Interviewer: The target is a DUF6998 domain-containing protein from an Altiarchaeales archaeon.

Target sequence: MESKQSIQKTFNEAQKQIKKLWKIQNKLSKLTTEKGDPYNRSLRILPDFVEAYACDRFNLKLSKNRNEPGYDCIDDDNKKYQIKYTVLKSKNGKERFSSYINNLKLDKFDYLIIVILNEKYEIKEVYKIPSNDLRNKKLYKFLSKDETTFKIGQAIEELRSSEYKVKR

Starting minibinder: MNPYAREAARLSRMISERERRYNAALAAGGDRGELERLLREMDVLAIAEIRTTIEGFYAEKRAKDEGLIQ

The predicted pose of the binder on its target:
């Protein structure tokens, strides 16, 4: 359908622009000879990008009140989604994740979507997890006691072999 | 063309102009300070371009969710 193609073209354009930014930042890092170059920093637009991706991928609608805590998007069946991301870093050939996904409000959403990006800000892995499964199945061992934090670094190998991994 | 696409295209042209100057300076054995300055300008513009594109997506998505467009 025409509107689906338009949204897909916009998403593809943003992805190309992110790759262009990565190339610029890499050249700047090499020119300054500093590995921790102050300009080689995480994109402040990543939460918005990940949310936009999830809206397209899962046919979600944006929450009417973005200031309302607990979820970002709703599907056609009124199921509520919280969307989180992390960046998979590779240093000396080894994968490194952020240890935690924070600020979860499990009683406010029906699904958690975790989007994993690489250092080039390409989307590599996506997981869709029912909030109930975070509490009541093997994943609960990766939740903090107050249920606001998910230990993605510890959970990743189990998630990669799980039913929660989104295909294609 | 919607205003977000127009602005993103403008920013893209500003990046390309600086990239040409960067490549010319590099080929001429260019001054490190000039090369760095051009890359820093391109970095700022590239972030702005991405933000503009994503803001356009959100504006379009919200309009569709509200039934204002198809």
């Amino acid at each position: 359908m025409e509107s689906k193609q338009s949204i897909q073209k916009t998403f593809n354009e943003a992805q190309k622009q992110i790759k262009k930014l990565w190339k610029i930042q890499n050249k700047l890092s090499k020119l300054t000879t500093e590995k921790g170059d102050p300009y080689n920093r995480s994109l402040r637009i990543l939460p918005d990008f990940v949310e936009a991706y999830a809206c397209d991928r899962f046919n979600l609608k944006l929450s009417k009140n973005r200031n309302e805590p607990g979820y970002d998007c709703i599907d056609d069946d009124n199921k509520k989604y919280q969307i989180k991301y992390t960046v998979l870093k590779s240093k000396n050939g080894k994968e490194r994740f952020s240890s935690y996904i924070n600020n979860l409000k499990l009683d406010k959403f029906d699904y958690l979507i975790i989007v994993i990006l690489n250092e080039k800000y390409e989307i590599k892995e996506v997981y869709k997890i029912p909030s109930n499964d975070l509490r009541n199945k093997k994943l609960y061992k990766f939740l903090s006691k107050d249920e606001t934090t998910f230990k993605i670094g510890q959970a990743i190998e189990e998630l990669r072999s799980s039913e929660y991994k989104v295909k294609r | 063309m919607n205003p977000y696409a127009r602005e993103a295209a403008r920013l893209s042209r500003m990046i390309s102009e600086r990239e040409r100057r960067y490549n010319a300076a590099l080929a001429a054995g260019g001054d490190r300070g000039e090369l760095e300055r051009l890359l820093r300008e391109m970095d700022v513009l590239a972030i702005a371009e991405i933000r503009t594109t994503i803001e356009g997506f959100y504006a379009e998505k919200r309009a569709k969710d509200e039934g204002l467009i198809q």

All structures and binding outcomes here are computed predictions, not measurements. What do the binder replacements I50N and K61I do?

Designer: They are expected to reduce affinity. On binder helix 2, N50 gains hydrogen bonds but loses isoleucine's contacts with target I18 and L21, a greasy patch that probably suits an amide poorly. I61 gives up a hydrogen bond to the target's L60 backbone. The start remains the working design.

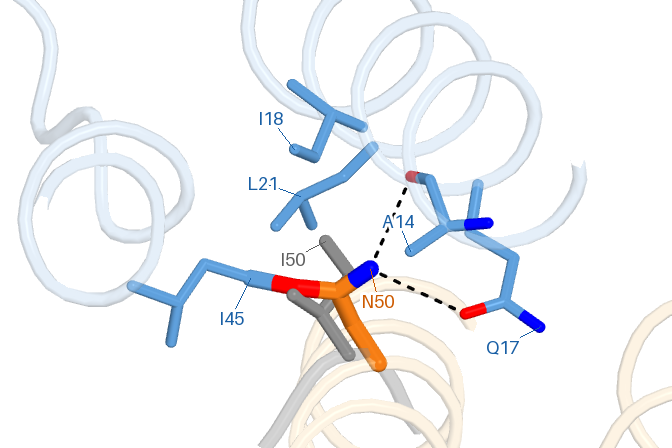
I50N is shown near target I18, L21 and I45, with the old side chain gray, the new orange and target residues blue. In every panel, a dashed line is a polar contact in that particular model; the discussion ignores those that don't recur across predictions.

Interviewer: What about E60Q with D65R?

Designer: The modelled interface improves. Binder E60 only grazes target S6, whereas Q60 hydrogen-bonds to S6 and T10 and rests against I7. R65 trades a backbone hydrogen bond for a salt bridge with target D76. Either could be responsible, and both enter the working design.

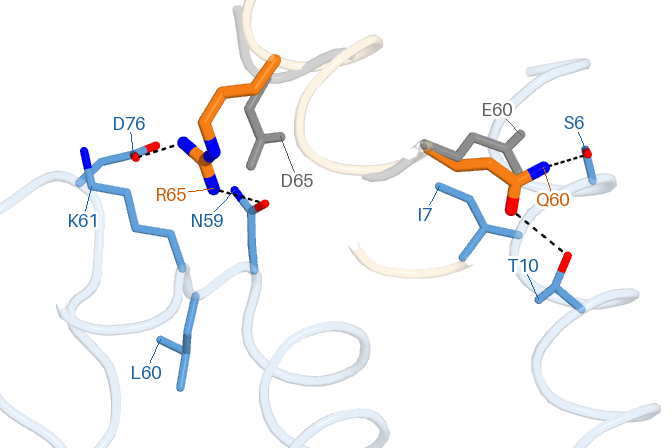
E60Q and D65R appear with target S6, T10 and D76, the old binder laid onto the new pose.

Interviewer: And I50V with K61A?

Designer: That is expected to hurt badly. The shorter V50 no longer reaches target L21, and A61 loses both target C55 and the L60 backbone bond. Both side chains may simply be too small.

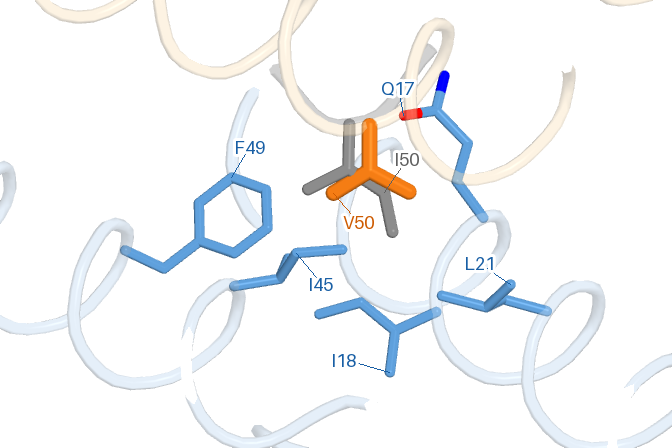
I50V is shown among target Q17, I18, L21 and I45.

Interviewer: How does the candidate with L39Y and F57N fare?

Designer: The modelled interface deteriorates sharply, leaving no reliable pose. In the working design, L39 lies against target K27 and L28, and F57 against I7, A52 and D56. Crowding at 39 or losing the ring at 57 could matter, but there are no trustworthy new contacts to check.

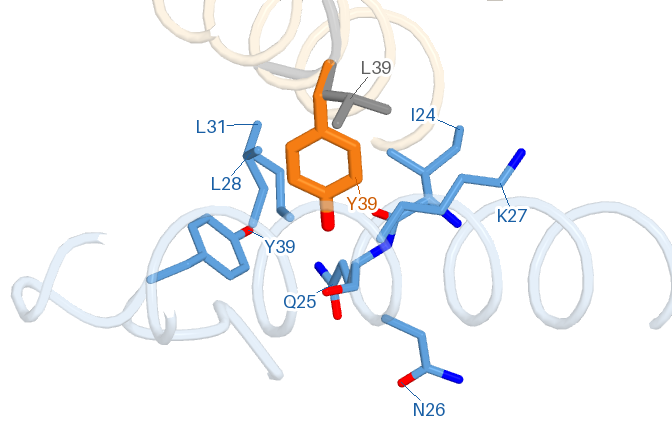
L39Y is laid onto the earlier pose beside target K27 and L28.

Interviewer: What happens with Y22Q and Y58G?

Designer: They are expected to reduce affinity greatly, and again the binder cannot be placed with confidence. Its Y22, on helix 1, only brushes target K27, while Y58 nestles against A52, C55 and L62. Glycine would vacate that patch and may loosen the helix, though its effect isn't isolated.

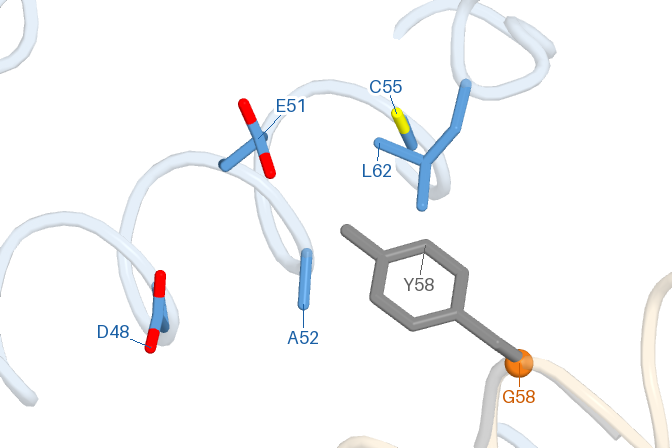
Y58G is overlaid on the earlier pose near target A52, C55 and L62.

Interviewer: And Y58R with K61Y?

Designer: This pair is expected to hurt considerably. R58 forms a salt bridge with target E51, but leaves A52 and C55 and approaches the similarly charged R66. Y61 bonds to the target backbone at C55 instead of L60. The new contacts apparently cannot replace the old ones.

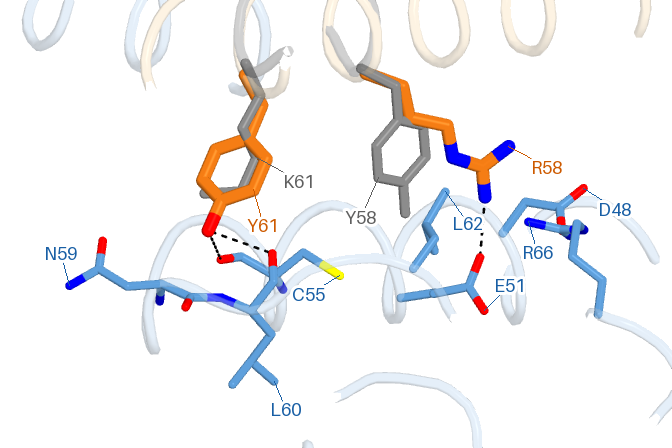
Y58R and K61Y are shown with target E51, C55, L62 and R66.

Interviewer: What about L39F with Y58H?

Designer: The modelled interface deteriorates severely, with no dependable pose. Phenylalanine may be too bulky where leucine meets target K27 and L28, and histidine changes the ring facing A52, C55 and L62. This candidate alone cannot separate the two.

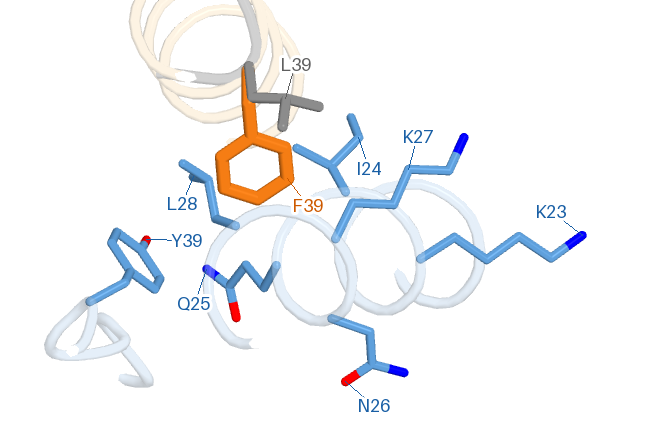
L39F is superimposed on the earlier pose near target I24, K27 and L28.

Interviewer: How about T53L and Y58E?

Designer: They are expected to reduce affinity substantially. Leucine cannot make threonine's hydrogen bond to target Q17, and E58 keeps only L62 of tyrosine's partners. Binder E49 also loses its polar links to Q17 and K20, so the damage seems spread along the helix.

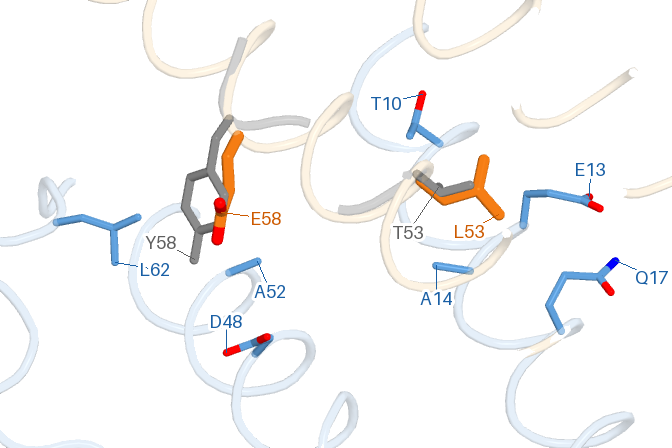
T53L and Y58E appear with target A14, Q17, A52 and L62.

Interviewer: And I50V paired with Y58N?

Designer: That is expected to hurt. V50 again loses target L21, while N58 hardly reaches A52 and leaves C55 and L62. Thinner packing at both sites is the likely cause, and the working design stays as it is.

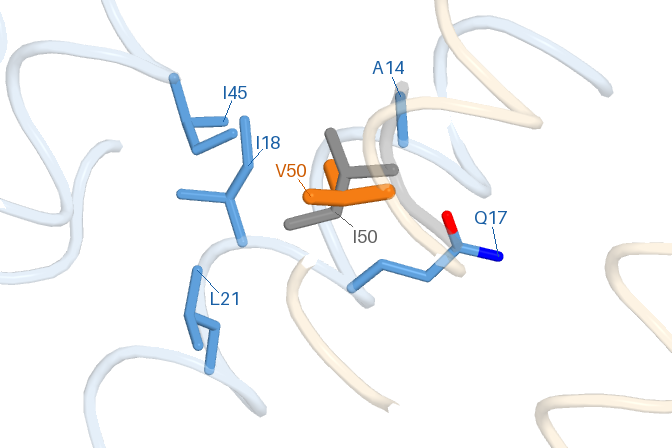
I50V is drawn beside target I18, L21 and I45.

Interviewer: What do M14Q and L39M do?

Designer: They are expected to enhance affinity. M39 keeps leucine's contacts with target K27 and L28 and adds I24 and L31, perhaps because its flexible chain can follow the helix surface. Binder R32 and E36 gain hydrogen bonds nearby. Binder position 14 has no lasting target contact either way, though it could act indirectly. Both replacements are kept.

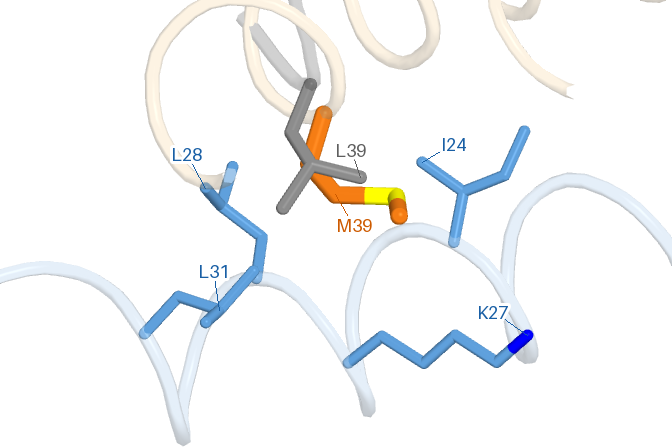
L39M is shown with target I24, K27, L28 and L31.

Interviewer: What about R40G with E49Y?

Designer: The modelled interface deteriorates greatly, and no convincing pose emerges. In the working design, R40 forms a salt bridge with target E34, while E49 pairs with K20 and hydrogen-bonds to Q17. Removing both charges, and putting glycine in a helix, plausibly explains it.

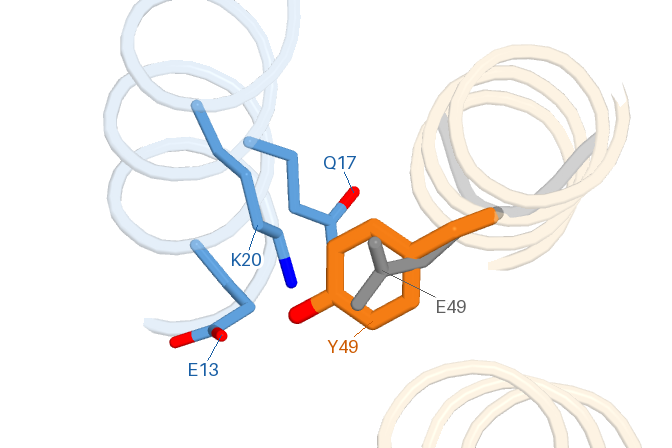
E49Y is laid onto the earlier pose near target E13, Q17 and K20.

Interviewer: And Y22F with D43A?

Designer: These are expected to hurt a great deal. F22 touches target L31 just as tyrosine does. A43 contacts target Y39 but loses aspartate's hydrogen bond to Q25 and its contact with L28. That is the more visible loss, although the missing hydroxyl at 22 could also matter.

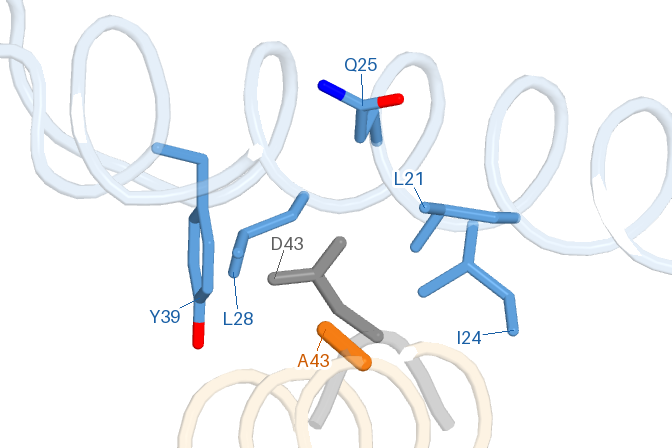
D43A is shown among target Q25, L28 and Y39.

Interviewer: How does G56R with Y58H fare?

Designer: It is expected to help. R56 lies against target T10, which glycine scarcely reaches. H58 loses the hydrogen bond to the target's A52 backbone but still covers A52, C55 and L62, suggesting that the ring matters more than the hydroxyl. Both join the working design. This also casts suspicion on L39F in the earlier histidine candidate, though the backgrounds differ.

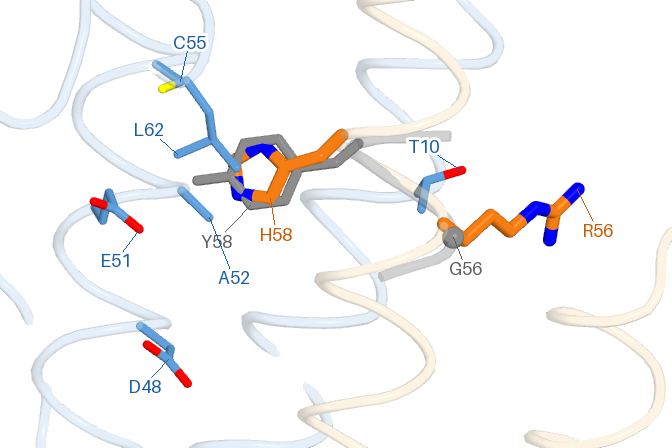
G56R and Y58H appear with target T10, A52, C55 and L62.

Interviewer: What about I47M and R65K?

Designer: Predicted affinity is about the same. M47 keeps target L21 and adds L43. K65 loses the salt bridge to D76, but also the close approach to the positive charge of target K61. Gains and losses may cancel, and neither replacement is kept.

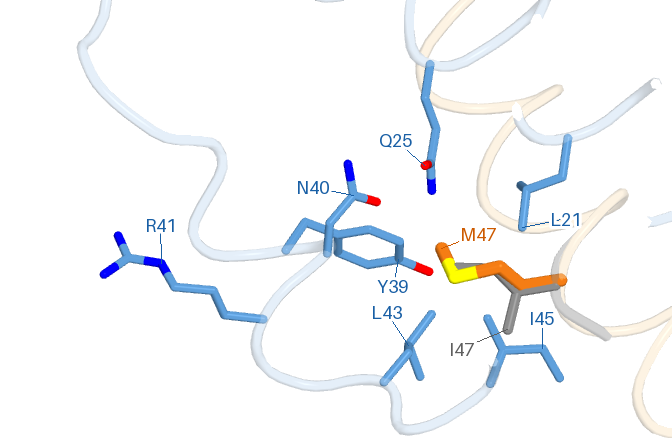
I47M is shown near target L21 and L43.

Interviewer: And R40W with T53Y?

Designer: They are expected to reduce affinity sharply. W40 rests on target L28, P38 and R41, but forfeits arginine's salt bridge to E34 and hydrogen bond to T32. Y53 loses the hydrogen bond to target Q17, as does binder E49. Large rings seem poor substitutes for these polar links.

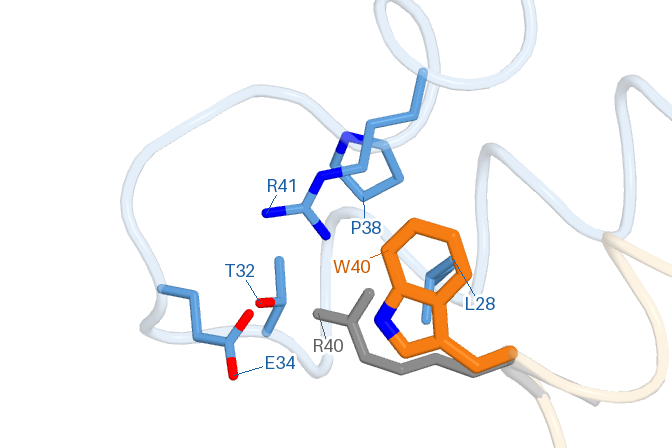
R40W is drawn with target L28, T32, E34, P38 and R41.

Interviewer: What happens with I15T and R51E?

Designer: The modelled interface holds roughly level. Binder position 15 goes from a glancing contact with target K20 to none, and E51 only skims I45, where arginine sits more firmly. Both positions appear peripheral, and the working design is unchanged.

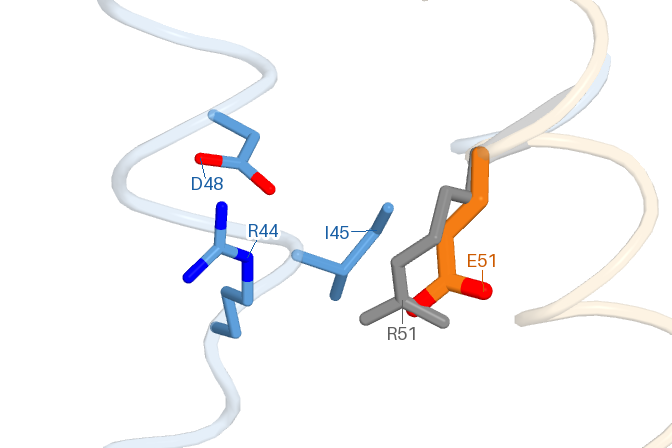
R51E is shown beside target R44, I45 and D48.

Interviewer: And M39L with K64F?

Designer: The pair is expected to leave affinity about where it is. F64 keeps target I7 and adds E2, S3 and K4. Returning to L39 gives up target I24 and L31, and nearby hydrogen bonds disappear. One change may offset the other, and neither is carried forward.

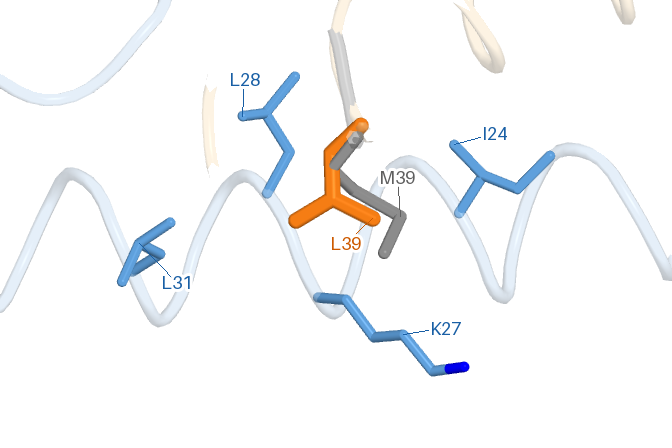
M39L appears among target I24, K27, L28 and L31.

Interviewer: Which design comes out best overall?

Designer: The one carrying M14Q, L39M, G56R, Y58H, E60Q and D65R. Its interface is modelled with confidence and is predicted to be far better than the starting one.

Final sequence: MNPYAREAARLSRQISERERRYNAALAAGGDRGELERLMREMDVLAIAEIRTTIERFHAQKRAKREGLIQ

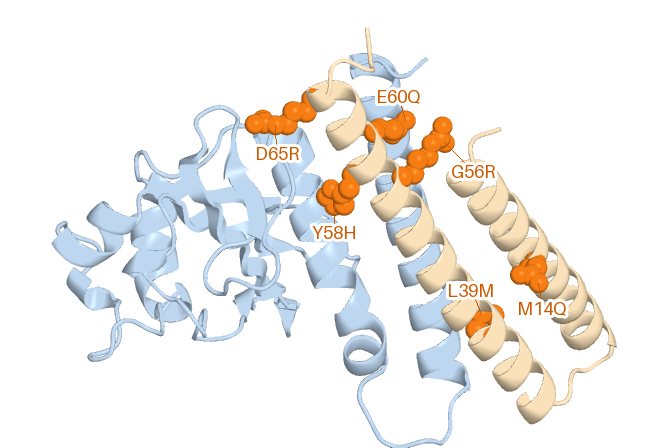
The final complex shows the target in pale blue and the binder in pale orange, with side chains that differ from the start as orange spheres.

Interviewer: What does this target want from a binder?

Designer: The predictions favor a long helix that mixes nonpolar packing with well-placed polar groups, though the paired replacements make each position's role an inference. For packing, they favor isoleucine at binder 50, reaching target I18, L21 and I45, and methionine or leucine at 39, along K27 and L28. They also favor rings at 57 and 58: phenylalanine against target I7 and A52, then histidine or tyrosine over A52, C55 and L62.

Among polar contacts, they favor binder R40 with target E34, D43 with target Q25, E49 with target K20, and both E49 and T53 with target Q17. Further along, the preferred design has Q60 bonding to target S6 and T10, R56 against T10, binder K61 reaching the target backbone, and a positive residue at 65.

They disfavor candidates that put aromatic rings at binder 39, shrink 50 or make it polar, remove the rings at 57 or 58, or replace the lysine at 61. They also disfavor giving up the polar links at 40, 43, 49 and 53, even when a larger side chain offers new packing.